# A minibinder along the edge of an acetyltransferase

The starting design is a 66-residue minibinder that lays its first strand alongside a strand of its target, a GCN5-related N-acetyltransferase from Ktedonobacter. All structures here are computer models, and all binding effects are predicted from them rather than measured.

Target sequence: MSQRLKRWMMRLALTEQQEASTWNARPISQHDVPLLGELLYEAYRNTIDDEGETSDEALKEMEGTFAGKYGLVLTTCSFLIEEKERILAASVLTDWTNDQTGKKQPLLSFLMTHSDAKGKGIATFLLKKSINALLAQGEKELVLFVTVGNDAAQHIYQKLGFQIEEEFETDRIKLV

Starting binder: EIDVWLIRSIRTNTWRIIVREDDDPAEYDRLTRFLEERFGNSRDPALREAIRETAARLRRERRARQ

Backbone hydrogen bonds pair the binder's Ile2, Val4, Leu6, Arg8 and Ile10 with the target's Leu175, Ile173, Asp171, Glu169 and Glu167, respectively. The binder's first helix brings Phe34 and Phe39 against target Ile173. Each candidate is made from the best design so far, the incumbent.

## The paired strand and its neighbours

How would binding shift with alanine in place of Glu1, phenylalanine in place of Leu6 and tryptophan in place of Arg11? It is predicted to weaken sharply. Glu1 and Arg11 only graze the target, while Leu6 rests against target Ile173. A rigid ring might crowd that spot, but the candidate has no reliable bound structure to check.

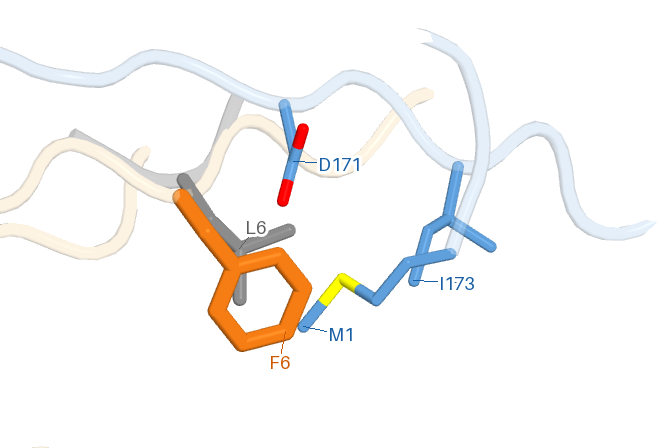
Phenylalanine in place of Leu6, with the old side chain gray, the new one orange and target residues, including Asp171 and Ile173, blue. Only one of the repeated predictions is pictured each time, with dashes for its possible hydrogen bonds; the description keeps to bonds found in a majority of the models.

What do asparagine in place of Glu1, glutamine in place of Arg30 and tyrosine in place of Arg38 do to the interaction? Nothing notable is predicted, so the starting design stays. Position 30 loses its hydrogen bond to the backbone of target Val176, and position 38 its faint contact with target Ile173. Either these matter little here or the mutations offset one another.

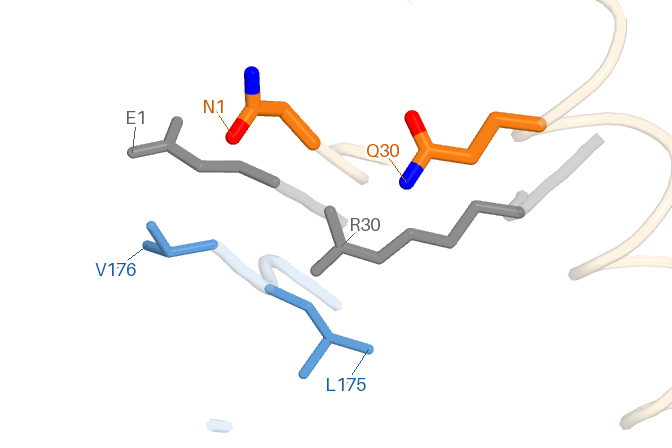
Asparagine in place of Glu1 and glutamine in place of Arg30, with target Leu175 and Val176.

Is leucine in place of Ser9 worth pursuing? Yes, it is predicted to bind better and becomes the incumbent. Serine hydrogen-bonds to target Glu166 and touches Phe168; leucine gives up the bond and lies against both residues. The binder's Arg11 also gains a salt bridge to that glutamate. Leucine probably covers the aromatic ring better, while arginine supplies a replacement polar partner.

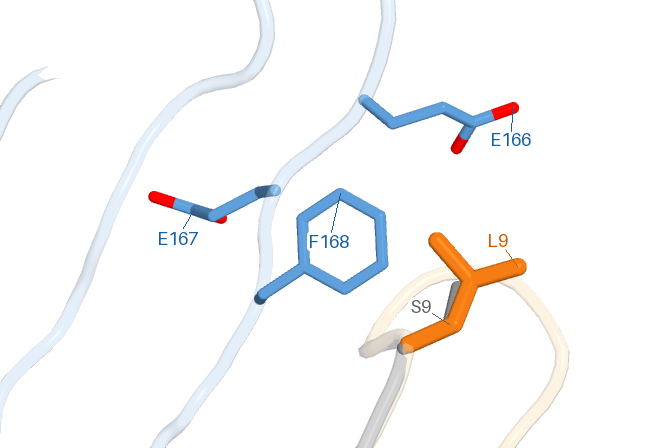
Leucine in place of Ser9, beside target Glu166, Glu167 and Phe168.

How would binding respond to glycine in place of both Asp3 and Leu9, plus leucine in place of Ile10? It would likely fall steeply, and no dependable bound arrangement emerges. The glycines remove Asp3's salt bridge to target Arg172 and Leu9's cover over target Phe168. Their flexibility may also loosen the strand, though the mutation at position 10 could contribute.

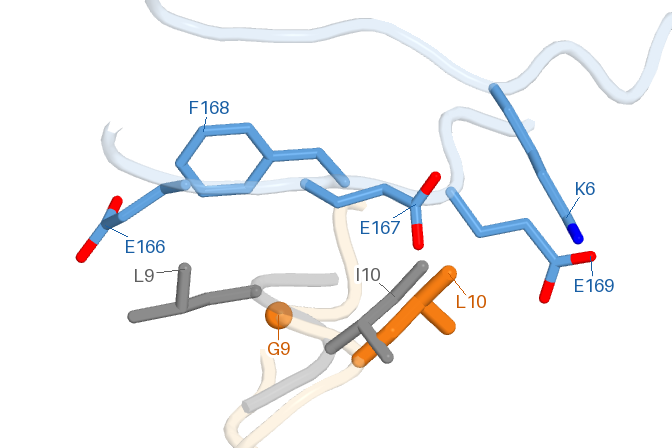
Leucine in place of Ile10 and glycine in place of Leu9, near target Lys6 and Glu166 through Glu169.

What happens with arginine in place of Glu1, threonine in place of Arg8 and leucine in place of Arg16? The predicted interaction loosens greatly. In the incumbent, these residues form salt bridges with target Lys174, Glu169 and Asp99, respectively. Reversing one charge and erasing the others plausibly spoils that match, although the candidate's placement is uncertain.

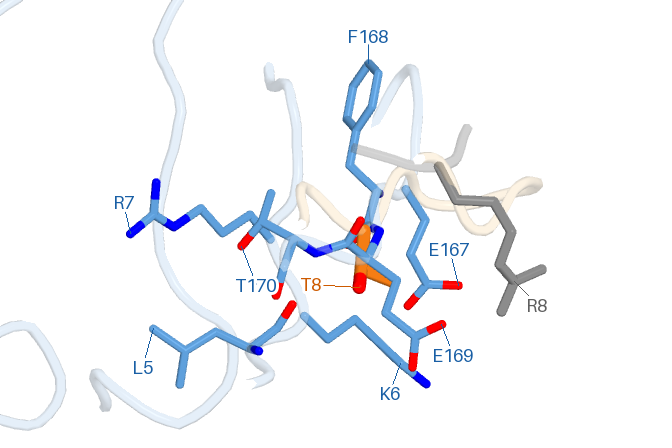
Threonine in place of Arg8, laid onto the incumbent's pose near target Glu167 through Thr170.

Is there promise in leucine in place of Glu1, glycine in place of Ile7 and asparagine in place of Arg16? No, expected binding is far worse. Positions 1 and 16 lose the charges behind their salt bridges, and position 7 loses the side chain that sits on target Phe168 and Thr170. With no trustworthy complex, any of these losses could be responsible.

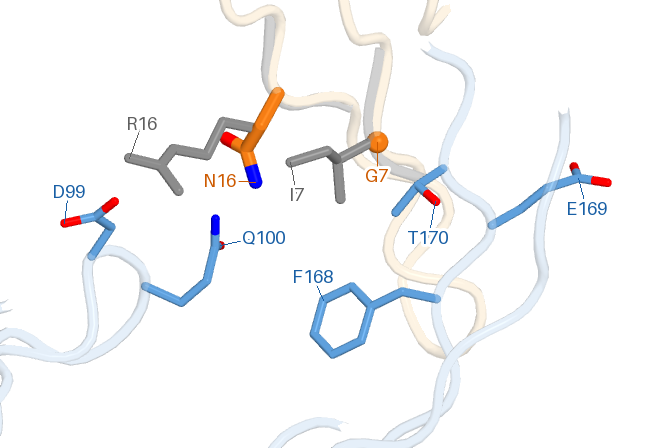
Glycine in place of Ile7 and asparagine in place of Arg16, overlaid on the incumbent's pose with target Asp99, Phe168 and Thr170.

How would binding change with tyrosine in place of Asp3? It is predicted to weaken. The ring lies against target Arg172 and Lys174 but cannot reproduce aspartate's salt bridge to the arginine. A small acidic residue probably suits this positively charged neighbourhood better.

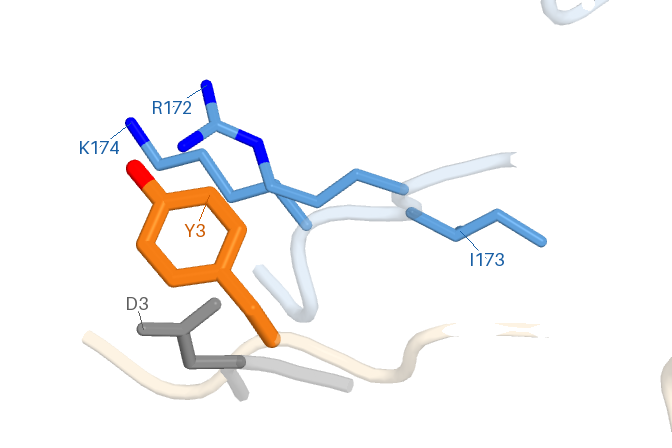
Tyrosine in place of Asp3, beside target Arg172, Ile173 and Lys174.

What do isoleucine in place of Asp3, methionine in place of Leu6 and valine in place of Arg8 do to the interaction? They loosen it severely in the prediction, leaving the binder without a convincing position. Isoleucine and valine generally favor strands, but that may not compensate for losing the salt bridges to target Arg172 and Glu169. Methionine's effect cannot be separated out.

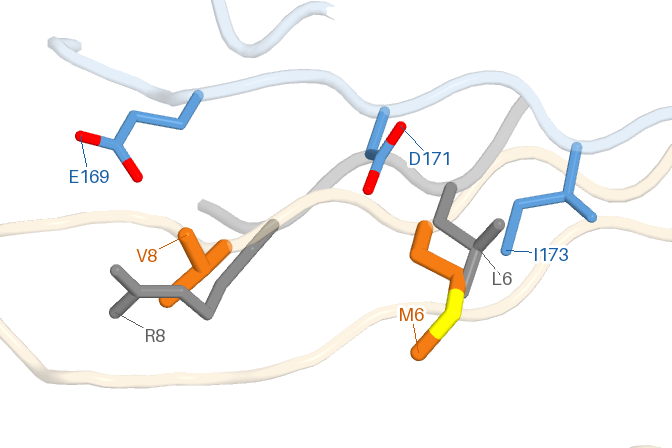
Methionine in place of Leu6 and valine in place of Arg8, with target Glu169, Asp171 and Ile173.

## The two ends of the strand

Is valine in place of both Ile2 and Ile10, with histidine in place of Thr14, worth keeping? Yes, predicted binding improves, and all three carry forward. Position 2 leaves target Leu175 for Glu51 and Arg172. The binder's Asp3 trades its salt bridge for hydrogen bonds to the backbone of target Ile173 and Leu175.

Val10 keeps the backbone pairing but loses contact with target Lys6, and His14 only brushes target Gln100, as threonine does. The rearrangement around positions 2 and 3 may explain the gain, but no mutation is tested alone.

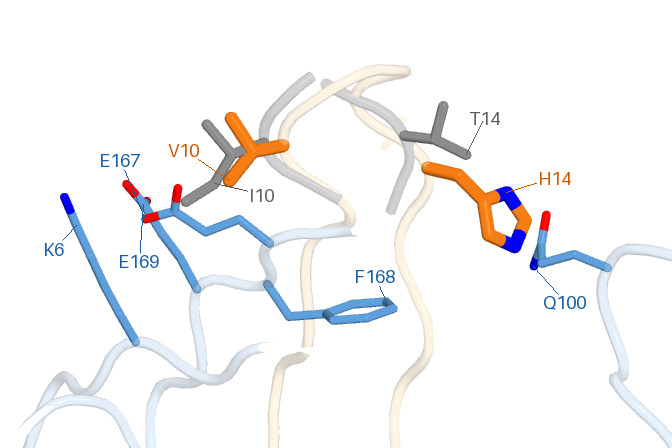
Valine in place of Ile10 and histidine in place of Thr14, with target Lys6, Gln100 and Glu167 through Glu169.

## Where helix and strand meet the target

How would binding shift with tyrosine in place of Phe34? It is predicted to drop sharply. Both rings sit against target Ile173 and Leu175, so those contacts alone do not explain it. The added hydroxyl may be poorly accommodated in this oily patch. The binder's Val2 also leaves target Glu51 and Arg172 to pair with Leu175.

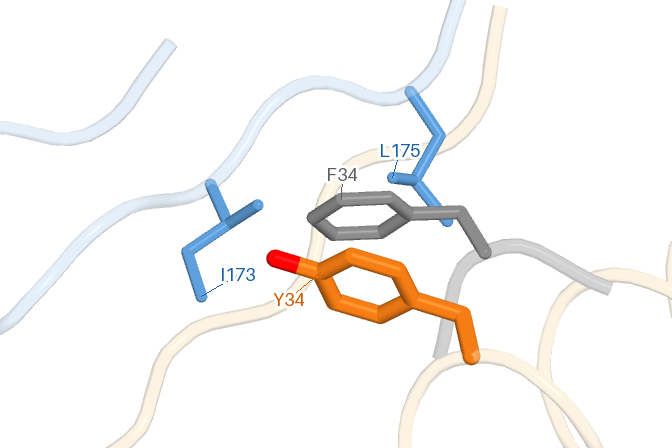
Tyrosine in place of Phe34, with target Ile173 and Leu175.

What comes of aspartate in place of Trp5, glutamate in place of Ile7 and histidine in place of Glu27? The computed interaction is much weaker, with no settled binding geometry. In the incumbent, Trp5 contacts target Glu51 and Arg172, Ile7 covers target Phe168, and Glu27 has no lasting partner. Swapping large hydrophobic groups for acids probably costs packing and adds repulsion from a surface already rich in acids.

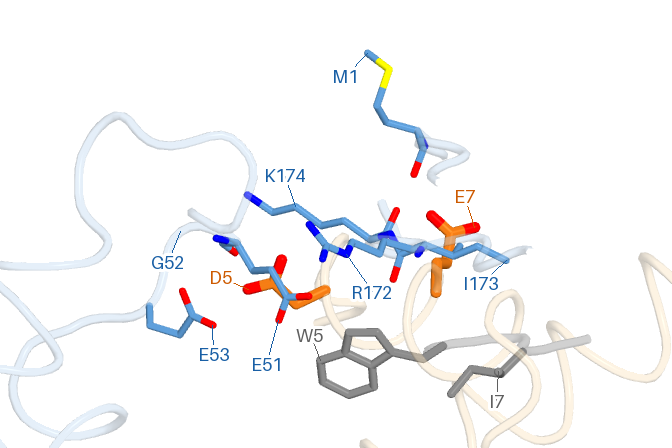
Aspartate in place of Trp5 and glutamate in place of Ile7, superimposed on the incumbent's pose with target Glu51 and Arg172.

Is it worth taking on isoleucine in place of Val4, arginine in place of His14 and tyrosine in place of Phe34? No, modelled binding is far worse. Ile4 retains the backbone bond to target Ile173, but the binder's Asp3 loses its own, and Arg14 makes no stable contact. Tyrosine is the natural suspect, since alone it causes a large predicted loss and the same shift of the binder's Val2.

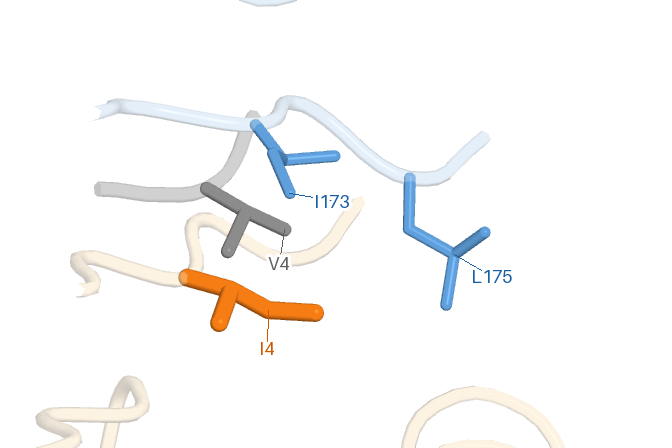
Isoleucine in place of Val4, near target Ile173 and Leu175.

How would binding move with glycine in place of Glu1, isoleucine in place of Val4 and glutamine in place of Arg38? It is expected to strengthen, making this the incumbent. Ile4 adds side-chain contact with target Ile173 to its backbone bond, and Gly1 removes a negative charge near target Glu57. Either could help, while position 38 has no consistent target contact before or after.

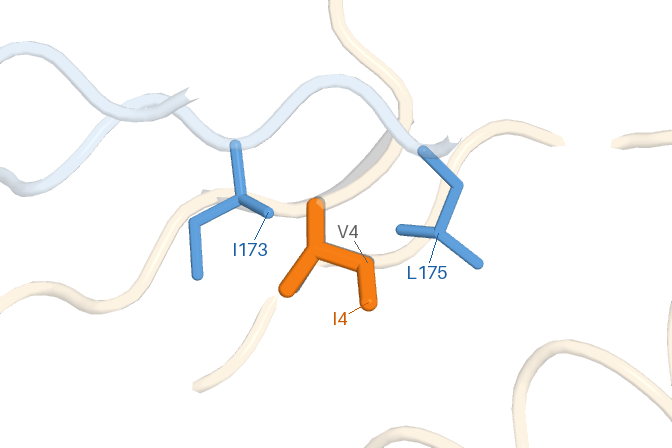
Isoleucine in place of Val4 in this candidate, beside target Ile173 and Leu175.

What does methionine in place of both Asp3 and Ile4, with leucine in place of Arg30, do to the interaction? It is predicted to loosen it greatly. Met4 preserves the contacts with target Ile173, but Met3 loses aspartate's hydrogen bonds, and Leu30 lets go of target Leu175 and Val176. Together, these changes probably undo much of the grip on the target's tail.

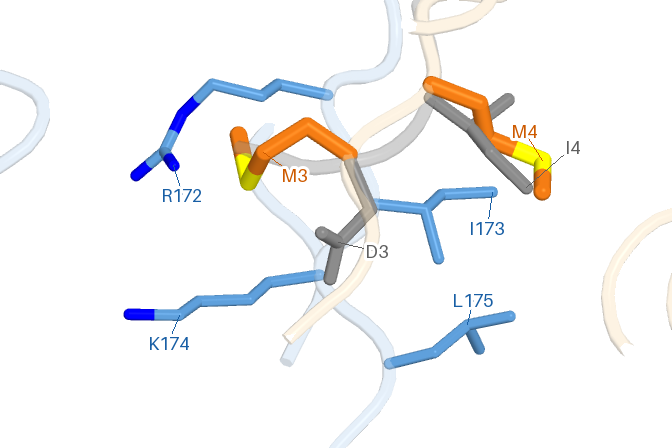
Methionine in place of Asp3 and Ile4, along target Arg172 through Leu175.

Is a candidate with tyrosine in place of Asp3, glutamate in place of Ile7 and glutamine in place of Arg30 worth pursuing? No, it is predicted to bind far worse. Tyr3 hydrogen-bonds to target Glu51 and Lys174, Glu7 forms a salt bridge with target Arg7, and Gln30 still reaches target Val176. These contacts apparently fail to compensate as Asp3's bonds to the target backbone disappear and Ile4's side chain shifts from target Ile173 to Leu175.

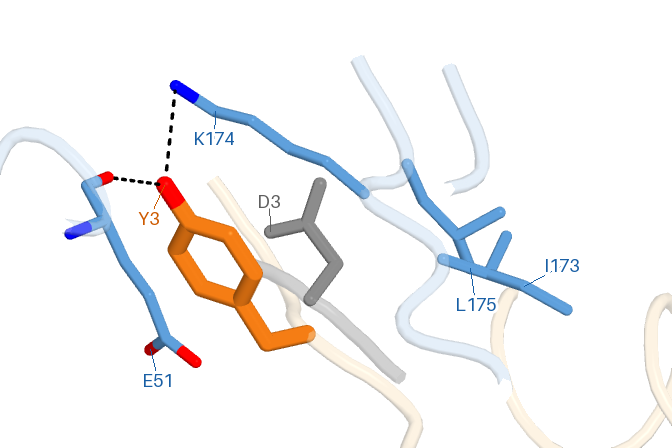
Tyrosine in place of Asp3, with target Glu51 and Ile173 through Leu175.

## The whole interface

The best design carries Gly1, Val2, Ile4, Leu9, Val10, His14 and Gln38. Its interface is modelled with confidence, and its predicted binding is far better than the starting design's.

Final binder: GVDIWLIRLVRTNHWRIIVREDDDPAEYDRLTRFLEEQFGNSRDPALREAIRETAARLRRERRARQ

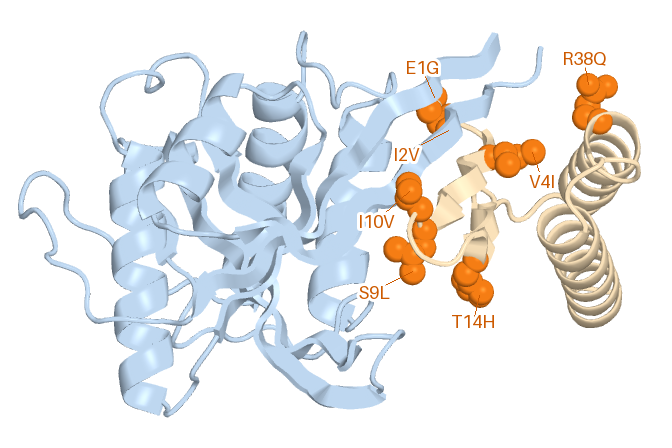
The final complex, with the target pale blue, the binder pale orange and side chains that differ from the start as orange spheres.

The predictions favor a binder strand whose backbone pairs with the target from Glu167 to Ile173, supported by two hydrophobic clusters. The binder's Ile7, Leu9 and Val10 gather around target Phe168, with leucine at position 9 the only gain isolated to one mutation. The binder's Ile4, Leu6, Phe34 and Phe39 cover target Ile173.

Around these clusters, the favored design keeps aspartate at position 3, tryptophan at 5 against target Glu51, and arginines at 8, 11 and 30 for target Glu169, Glu166 and the Val176 backbone. The clearest mutations to avoid are tyrosine at 3 or 34. Glycine within the strand, acids at 5 or 7 and loss of the binder's Arg8 also look unfavorable, though that evidence comes only from combined mutations.